Q: What chemical problem does this site on the Enterococcus MmcQ/YjbR family DNA-binding protein pose?

A: Its strands and loops mix aromatic rings and methionines with acidic and basic side chains. A binder has to cover greasy surface while leaving charged groups either water or a partner.

Q: The target sequence is: MSTVKRISEIEQRIQSFMDYGGTLPGAKSYYRVDWDTNYFEVAGKMFGMLSVQGSLSAIITLKNLPEKNEELREVYPGTVIPGYYANKTHWNSIYLQTTAFSDEGICQLILDSYQLVVAKLTKKHSKHYFLKGRV

The starting design, a 92-residue helical minibinder, is: SYVEEFREFIEFMEKYGEKVTEEEVERLKEVARRLAEENPGLREKLRRLLALLDFLKEFLRGENEEFQDFFGSQKIMVLAIVEFMKKIAEEL

This is the structural model for those sequences.
């Protein structure tokens, strides 16, 4: 089996996750030149980073609750790690070169990360509105 | 030389990332600019490094909520930048 086929499969996963993240309401997925990374955001707030190039070290880095992040690392040892060069409590990184974690499962984690970020935006907006109304 | 100073920054930042100051970031930016002038083939990478160093300055000031959340600490952000600096140094 050639290395080109393995790398192209990782590249297809990367593109699939970029496409999925970009379908979420108000979300954008795009390449960031400054960090040389693929980037997921909603309302200007990041909910994920994704390797640009298919390689054996390619990862997706996503936000989740500390308890869930810890559980995922226990269930998927060697595939799910604490956030790579990121806050290790709130972010996990997932290697894309193995099939140990399914595309559907990773897409659910993308959605989970997005929902956490959106929920924080909604809470912040509501608090600001209430304070403004009591002046 | 600027190459020697750049490598010294890598060692310092890797070992003492939590102690990096805005003054040191500004000096490193100047070193990076000089290296870009001396090494045209690295100009794009050094321009990216300058952008990352501007984000580090924001982080040091308690600004950029996004990067405060993602990196969680100065040490982690500095180590991420050091990794990119090491790739540049391999080509110097």
């Amino acid at each position: 089996m050639s290395t080109v086929k393995r790398i192209s499969e990782i590249e297809q996963r990367i593109q699939s996750f970029m496409d999925y993240g970009g379908t979420l309401p108000g979300a954008k997925s795009y390449y960031r030149v400054d960090w040389d990374t693929n980037y997921f955001e909603v309302a200007g707030k990041m909910f994920g980073m994704l390797s640009v190039q298919g390689s054996l070290s390619a990862i997706i880095t996503l936000k989740n609750l500390p308890e869930k992040n810890e559980e995922l690392r226990e269930v998927y040892p060697g595939t799910v790690i604490p956030g790579y060069y990121a806050n290790k409590t709130h972010w996990n990184s997932i290697y894309l070169q193995t099939t140990a974690f399914s595309d559907e499962g990773i897409c659910q984690l993308i959605l989970d990360s997005y929902q956490l970020v959106v929920a924080k935006l909604t809470k912040k907006h509501s608090k600001h509105y209430f304070l403004k109304g009591r002046v | 030389s600027y190459v020697e100073e750049f490598r010294e920054f890598i060692e310092f930042m890797e070992k003492y990332g939590e102690k990096v100051t805005e003054e040191e970031v500004e000096r490193l930016k100047e070193v990076a600019r000089r290296l870009a002038e001396e090494n045209p083939g690295l100009r794009e990478k050094l321009r990216r490094l300058l952008a990352l160093l501007d984000f580090l300055k924001e982080f040091l000031r308690g600004e950029n909520e996004e990067f405060q959340d993602f990196f969680g600490s100065q040490k982690i952000m500095v180590l991420a930048i050091v990794e990119f600096m090491k790739k540049i140094a391999e080509e110097l």

What kind of evidence is there?

A: Every structure here, and every rise, fall or standstill in binding, is a computed estimate rather than a measurement.

Q: What happens with isoleucine in place of Leu79, in binder helix 5?

A: Computed binding goes down. Leucine rests against the target's Tyr85, while the mutant has no reliable placement. Branching nearer the backbone may fit this helical position less well.

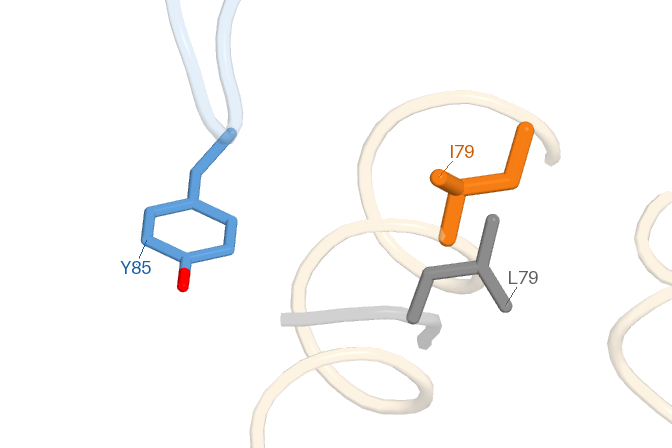
Isoleucine (orange) replaces binder Leu79 (gray), shown with target Tyr85 (blue). The close-ups each come from a single predicted structure, whose polar contacts are dashed; the text counts only contacts that most of the models share.

Q: And glutamate in place of Phe67, in helix 4?

A: That mutant is a poorer predicted binder. Phenylalanine lies against the target's Trp35, whereas glutamate finds no lasting partner. A carboxylate is probably a poor substitute for ring against ring.

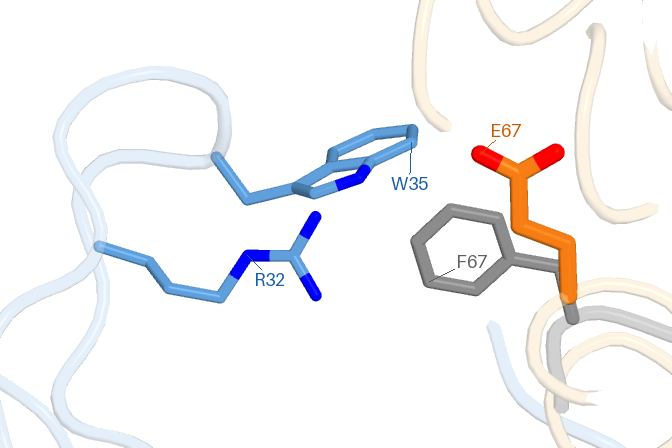
Glutamate replaces binder Phe67, with target Arg32 and Trp35.

Q: How about valine in place of Phe71, in the same helix?

A: It comes out behind in the prediction. Phe71 touches the target's Trp35 and hydrogen-bonds to its Asn87, backbone to backbone. The mutant's pose is uncertain, but valine may be too short to reach the tryptophan.

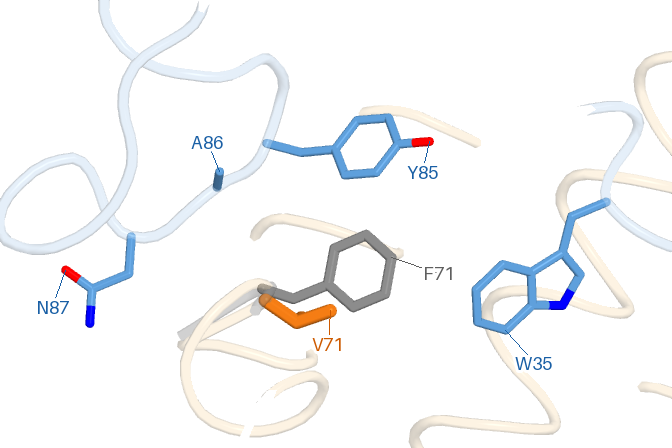
Valine replaces binder Phe71, with target Trp35, Tyr85, Ala86 and Asn87.

Q: Next door, what does methionine in place of Phe70 do?

A: Computed binding goes down sharply. The ring nestles among the target's Met46, Met49, Thr61, Ala86 and Trp91, while its backbone bonds to that of Asn87. No dependable complex emerges with methionine, suggesting that this pocket needs a broad, rigid shape as well as greasiness.

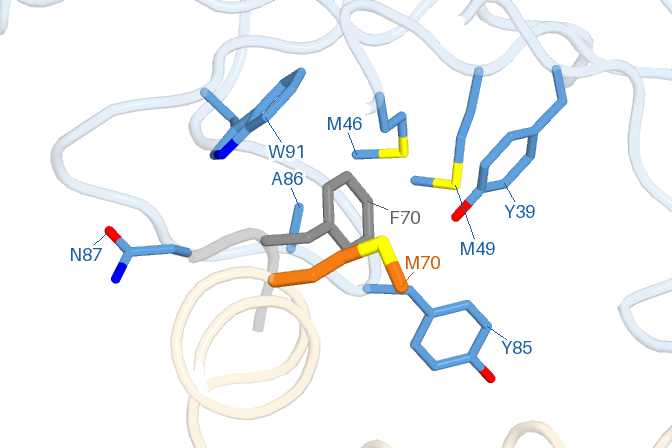
Methionine replaces binder Phe70, with target residues including Met46, Met49, Ala86 and Trp91.

Q: And histidine in place of Ala80, in helix 5?

A: It is a far poorer predicted binder. Alanine's methyl group sits against the target's Tyr85. The mutant cannot be placed with confidence, perhaps because a larger, polar ring crowds that close approach.

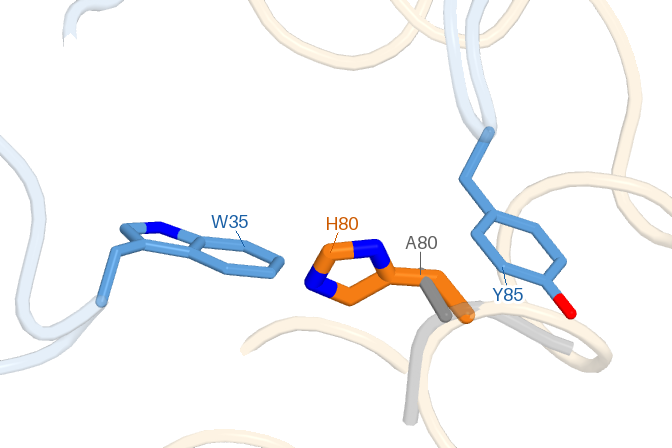
Histidine replaces binder Ala80, with target Trp35 and Tyr85.

Q: What about arginine in place of Leu52, in helix 3?

A: This mutant comes out ahead in the prediction and becomes the working design. Leucine simply leans on the target's Trp35. Arginine keeps that contact and adds hydrogen bonding to the backbone of target Asp34 and Trp35. Its hydrocarbon stem apparently does leucine's job while its tip satisfies the loop's carbonyls.

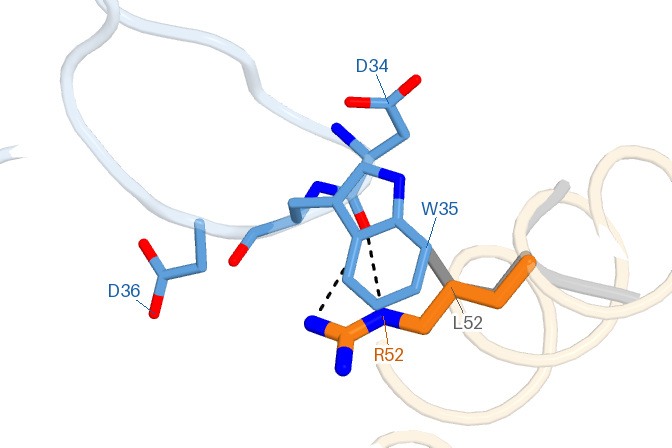
Arginine replaces binder Leu52, with target Asp34, Trp35 and Asp36.

Q: With Arg52 carried forward, how does leucine in place of Phe71 fare?

A: It falls far behind the working design in the prediction. Phenylalanine's contacts with target Trp35 and Asn87 give way to an uncertain pose. Leucine reaches farther than valine, but may still miss the fit of a flat aromatic face.

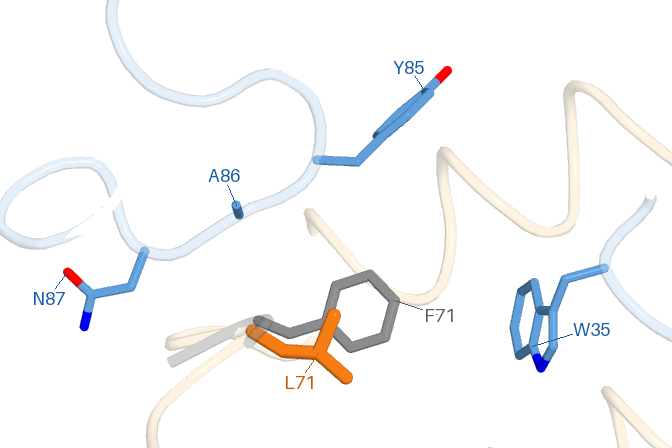
Leucine replaces binder Phe71, with target Trp35, Tyr85, Ala86 and Asn87.

Q: And isoleucine in place of Glu66, in helix 4?

A: Computed binding goes down. In the working design, glutamate forms a salt bridge with the target's Arg32 and touches its Met46. Isoleucine lies against target Gly44, Lys45 and Met46, but the bridge disappears, and binder Phe55 and Met77 lose touch with target Trp35. The new packing seems not to repay those losses.

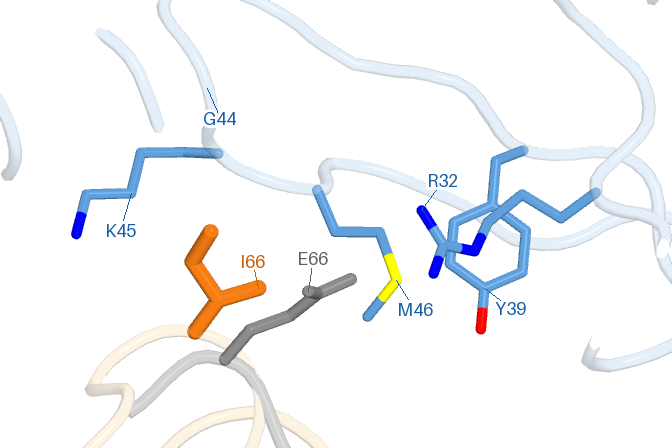
Isoleucine replaces binder Glu66, with target Arg32, Tyr39, Gly44, Lys45 and Met46.

Q: What follows from lysine in place of Asp69, also in helix 4?

A: The mutant is a much poorer predicted binder. Aspartate pairs with the target's Lys63, and the swap leaves no trustworthy pose. Reversing the charge plausibly turns attraction into repulsion.

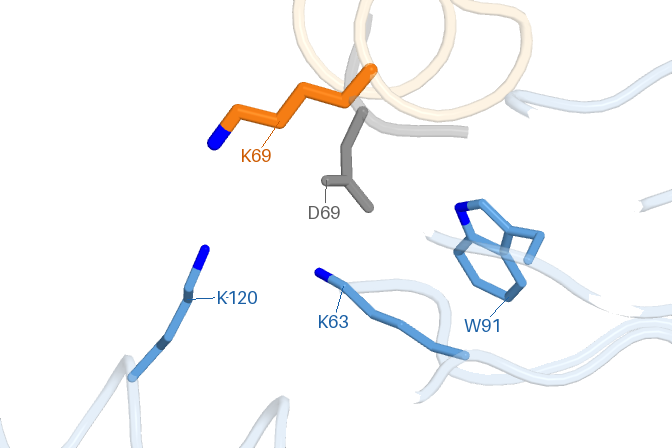
Lysine replaces binder Asp69, with target Lys63, Trp91 and Lys120.

Q: How about tyrosine in place of Ala51, in helix 3?

A: It comes out behind in the prediction. Alanine only grazes the target's Asp34, and tyrosine makes fuller contact with it, so the contacts do not explain the decline.

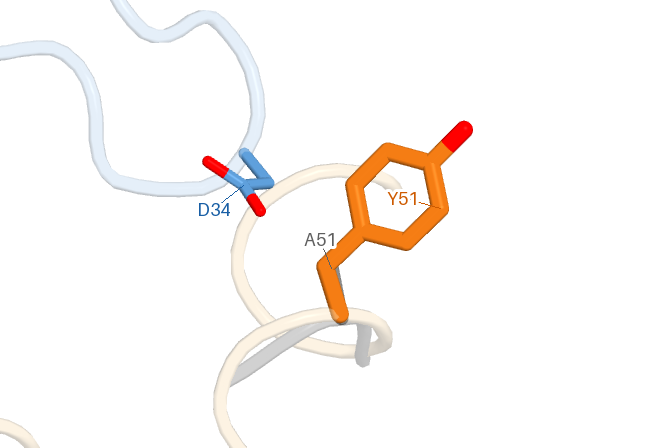
Tyrosine replaces binder Ala51, with target Asp34.

Q: And glutamate in place of Asp69?

A: Computed binding drops. The charge is unchanged, but the salt bridge moves from the target's Lys63 to its Lys120. Reach seems to matter alongside charge, with the shorter acid better suited to Lys63.

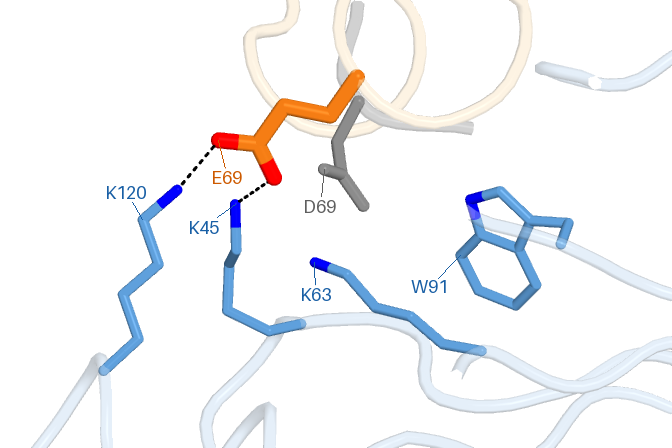
Glutamate replaces binder Asp69, with target Lys45, Lys63, Trp91 and Lys120.

Q: What does valine in place of Ala80 do?

A: It gives a far poorer predicted binder. Alanine fits against target Tyr85, whereas the valine mutant has no convincing placement. Together with histidine, this suggests that even modest extra bulk is unwelcome.

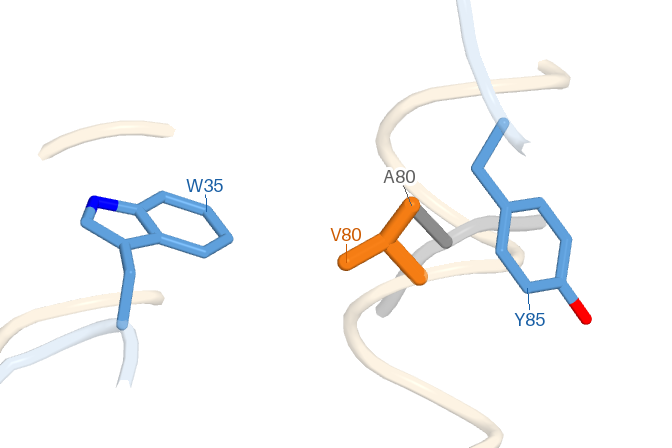
Valine replaces binder Ala80, with target Trp35 and Tyr85.

Q: And isoleucine in place of Phe71?

A: Computed binding goes down steeply. The pose is too uncertain to say whether the contacts with target Trp35 and Asn87 survive. Valine, leucine and isoleucine all lose ground here, which points to a need for the ring's size or shape.

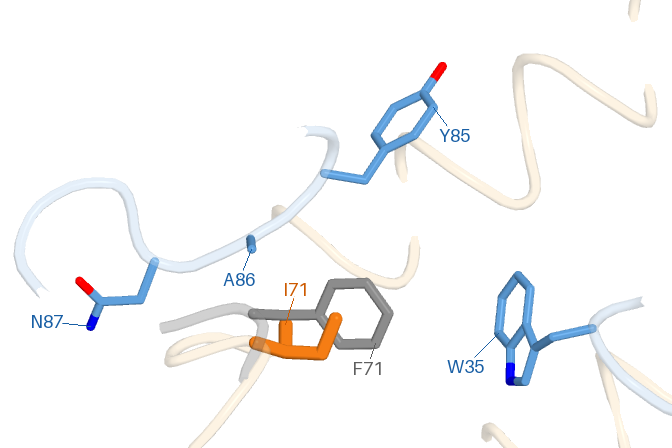
Isoleucine replaces binder Phe71, with target Trp35, Tyr85, Ala86 and Asn87.

Q: What about aspartate in place of Phe55, in helix 3?

A: Computed binding goes up sharply, and the swap joins Arg52 in the working design. Phenylalanine rests on the target's Trp35, while aspartate hydrogen-bonds to it, plausibly through the indole NH. Binder Arg47 also gains a salt bridge with target Asp34, and binder Arg48 now touches that residue and bonds to the backbone of target Val33. The benefit may come from this whole polar network.

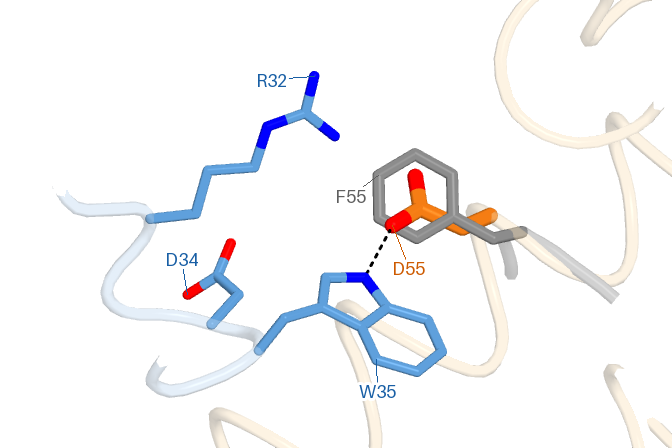
Aspartate replaces binder Phe55, with target Arg32, Asp34 and Trp35.

Q: How does aspartate in place of Glu65, in helix 4, fare?

A: It comes out about level in the prediction, so the working design keeps glutamate. The salt bridge with the target's Lys45 dwindles to a glancing contact, suggesting that this pairing contributes little.

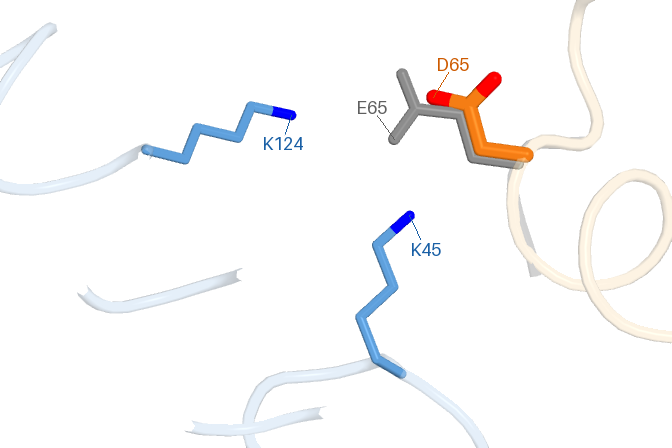
Aspartate replaces binder Glu65, with target Lys45 and Lys124.

Q: And glutamate in place of Ala80?

A: That mutant is a much poorer predicted binder. Glutamate keeps alanine's contact with target Tyr85 and also reaches Trp35. Binder Glu65 gains a salt bridge with target Lys124, but binder Arg48 loses its bond to the target's Val33 backbone. As with histidine and valine, bulk is the likely problem, perhaps compounded by burying a charge.

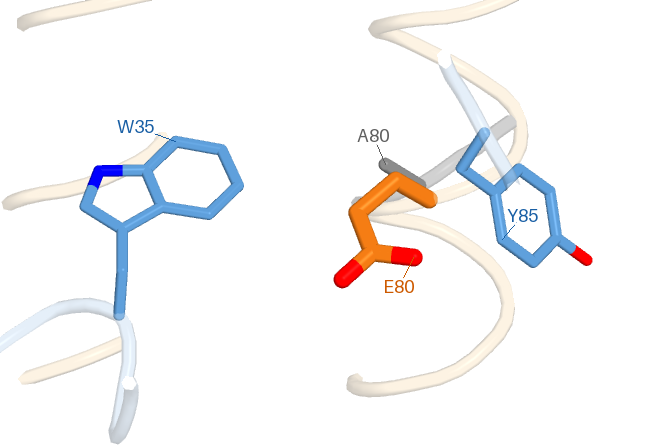
Glutamate replaces binder Ala80, with target Trp35 and Tyr85.

Q: Which design is best overall?

A: The one with arginine in place of Leu52 and aspartate in place of Phe55. It is a far better predicted binder than the start, with a confidently modelled interface.

Its sequence is: SYVEEFREFIEFMEKYGEKVTEEEVERLKEVARRLAEENPGLREKLRRLLARLDDLKEFLRGENEEFQDFFGSQKIMVLAIVEFMKKIAEEL

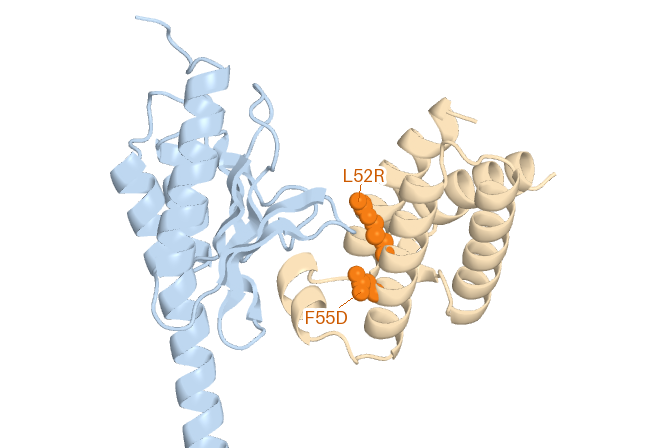
The final complex shows the target in pale blue and the binder in pale orange, with binder Arg52 and Asp55 as orange spheres.

Q: So what does this target want from a binder?

A: The predictions favor aromatic anchors on helix 4: Phe70 in the pocket around target Met46 and Trp91, and Phe67 and Phe71 against target Trp35. Beside them, they favor acids, with Asp69 facing target Lys63 and Glu66 facing target Arg32, while position 65 accepts either acid. Against target Tyr85, they prefer leucine at 79 and a small alanine at 80. Helix 3 does best with hydrogen-bonding side chains, Arg52 and Asp55, supported by Arg47 and Arg48 along the target loop from Val33 to Trp35.

They disfavor replacing the helix 4 rings, enlarging Ala80, putting tyrosine at 51, removing the acid at 66, and lengthening or reversing the one at 69.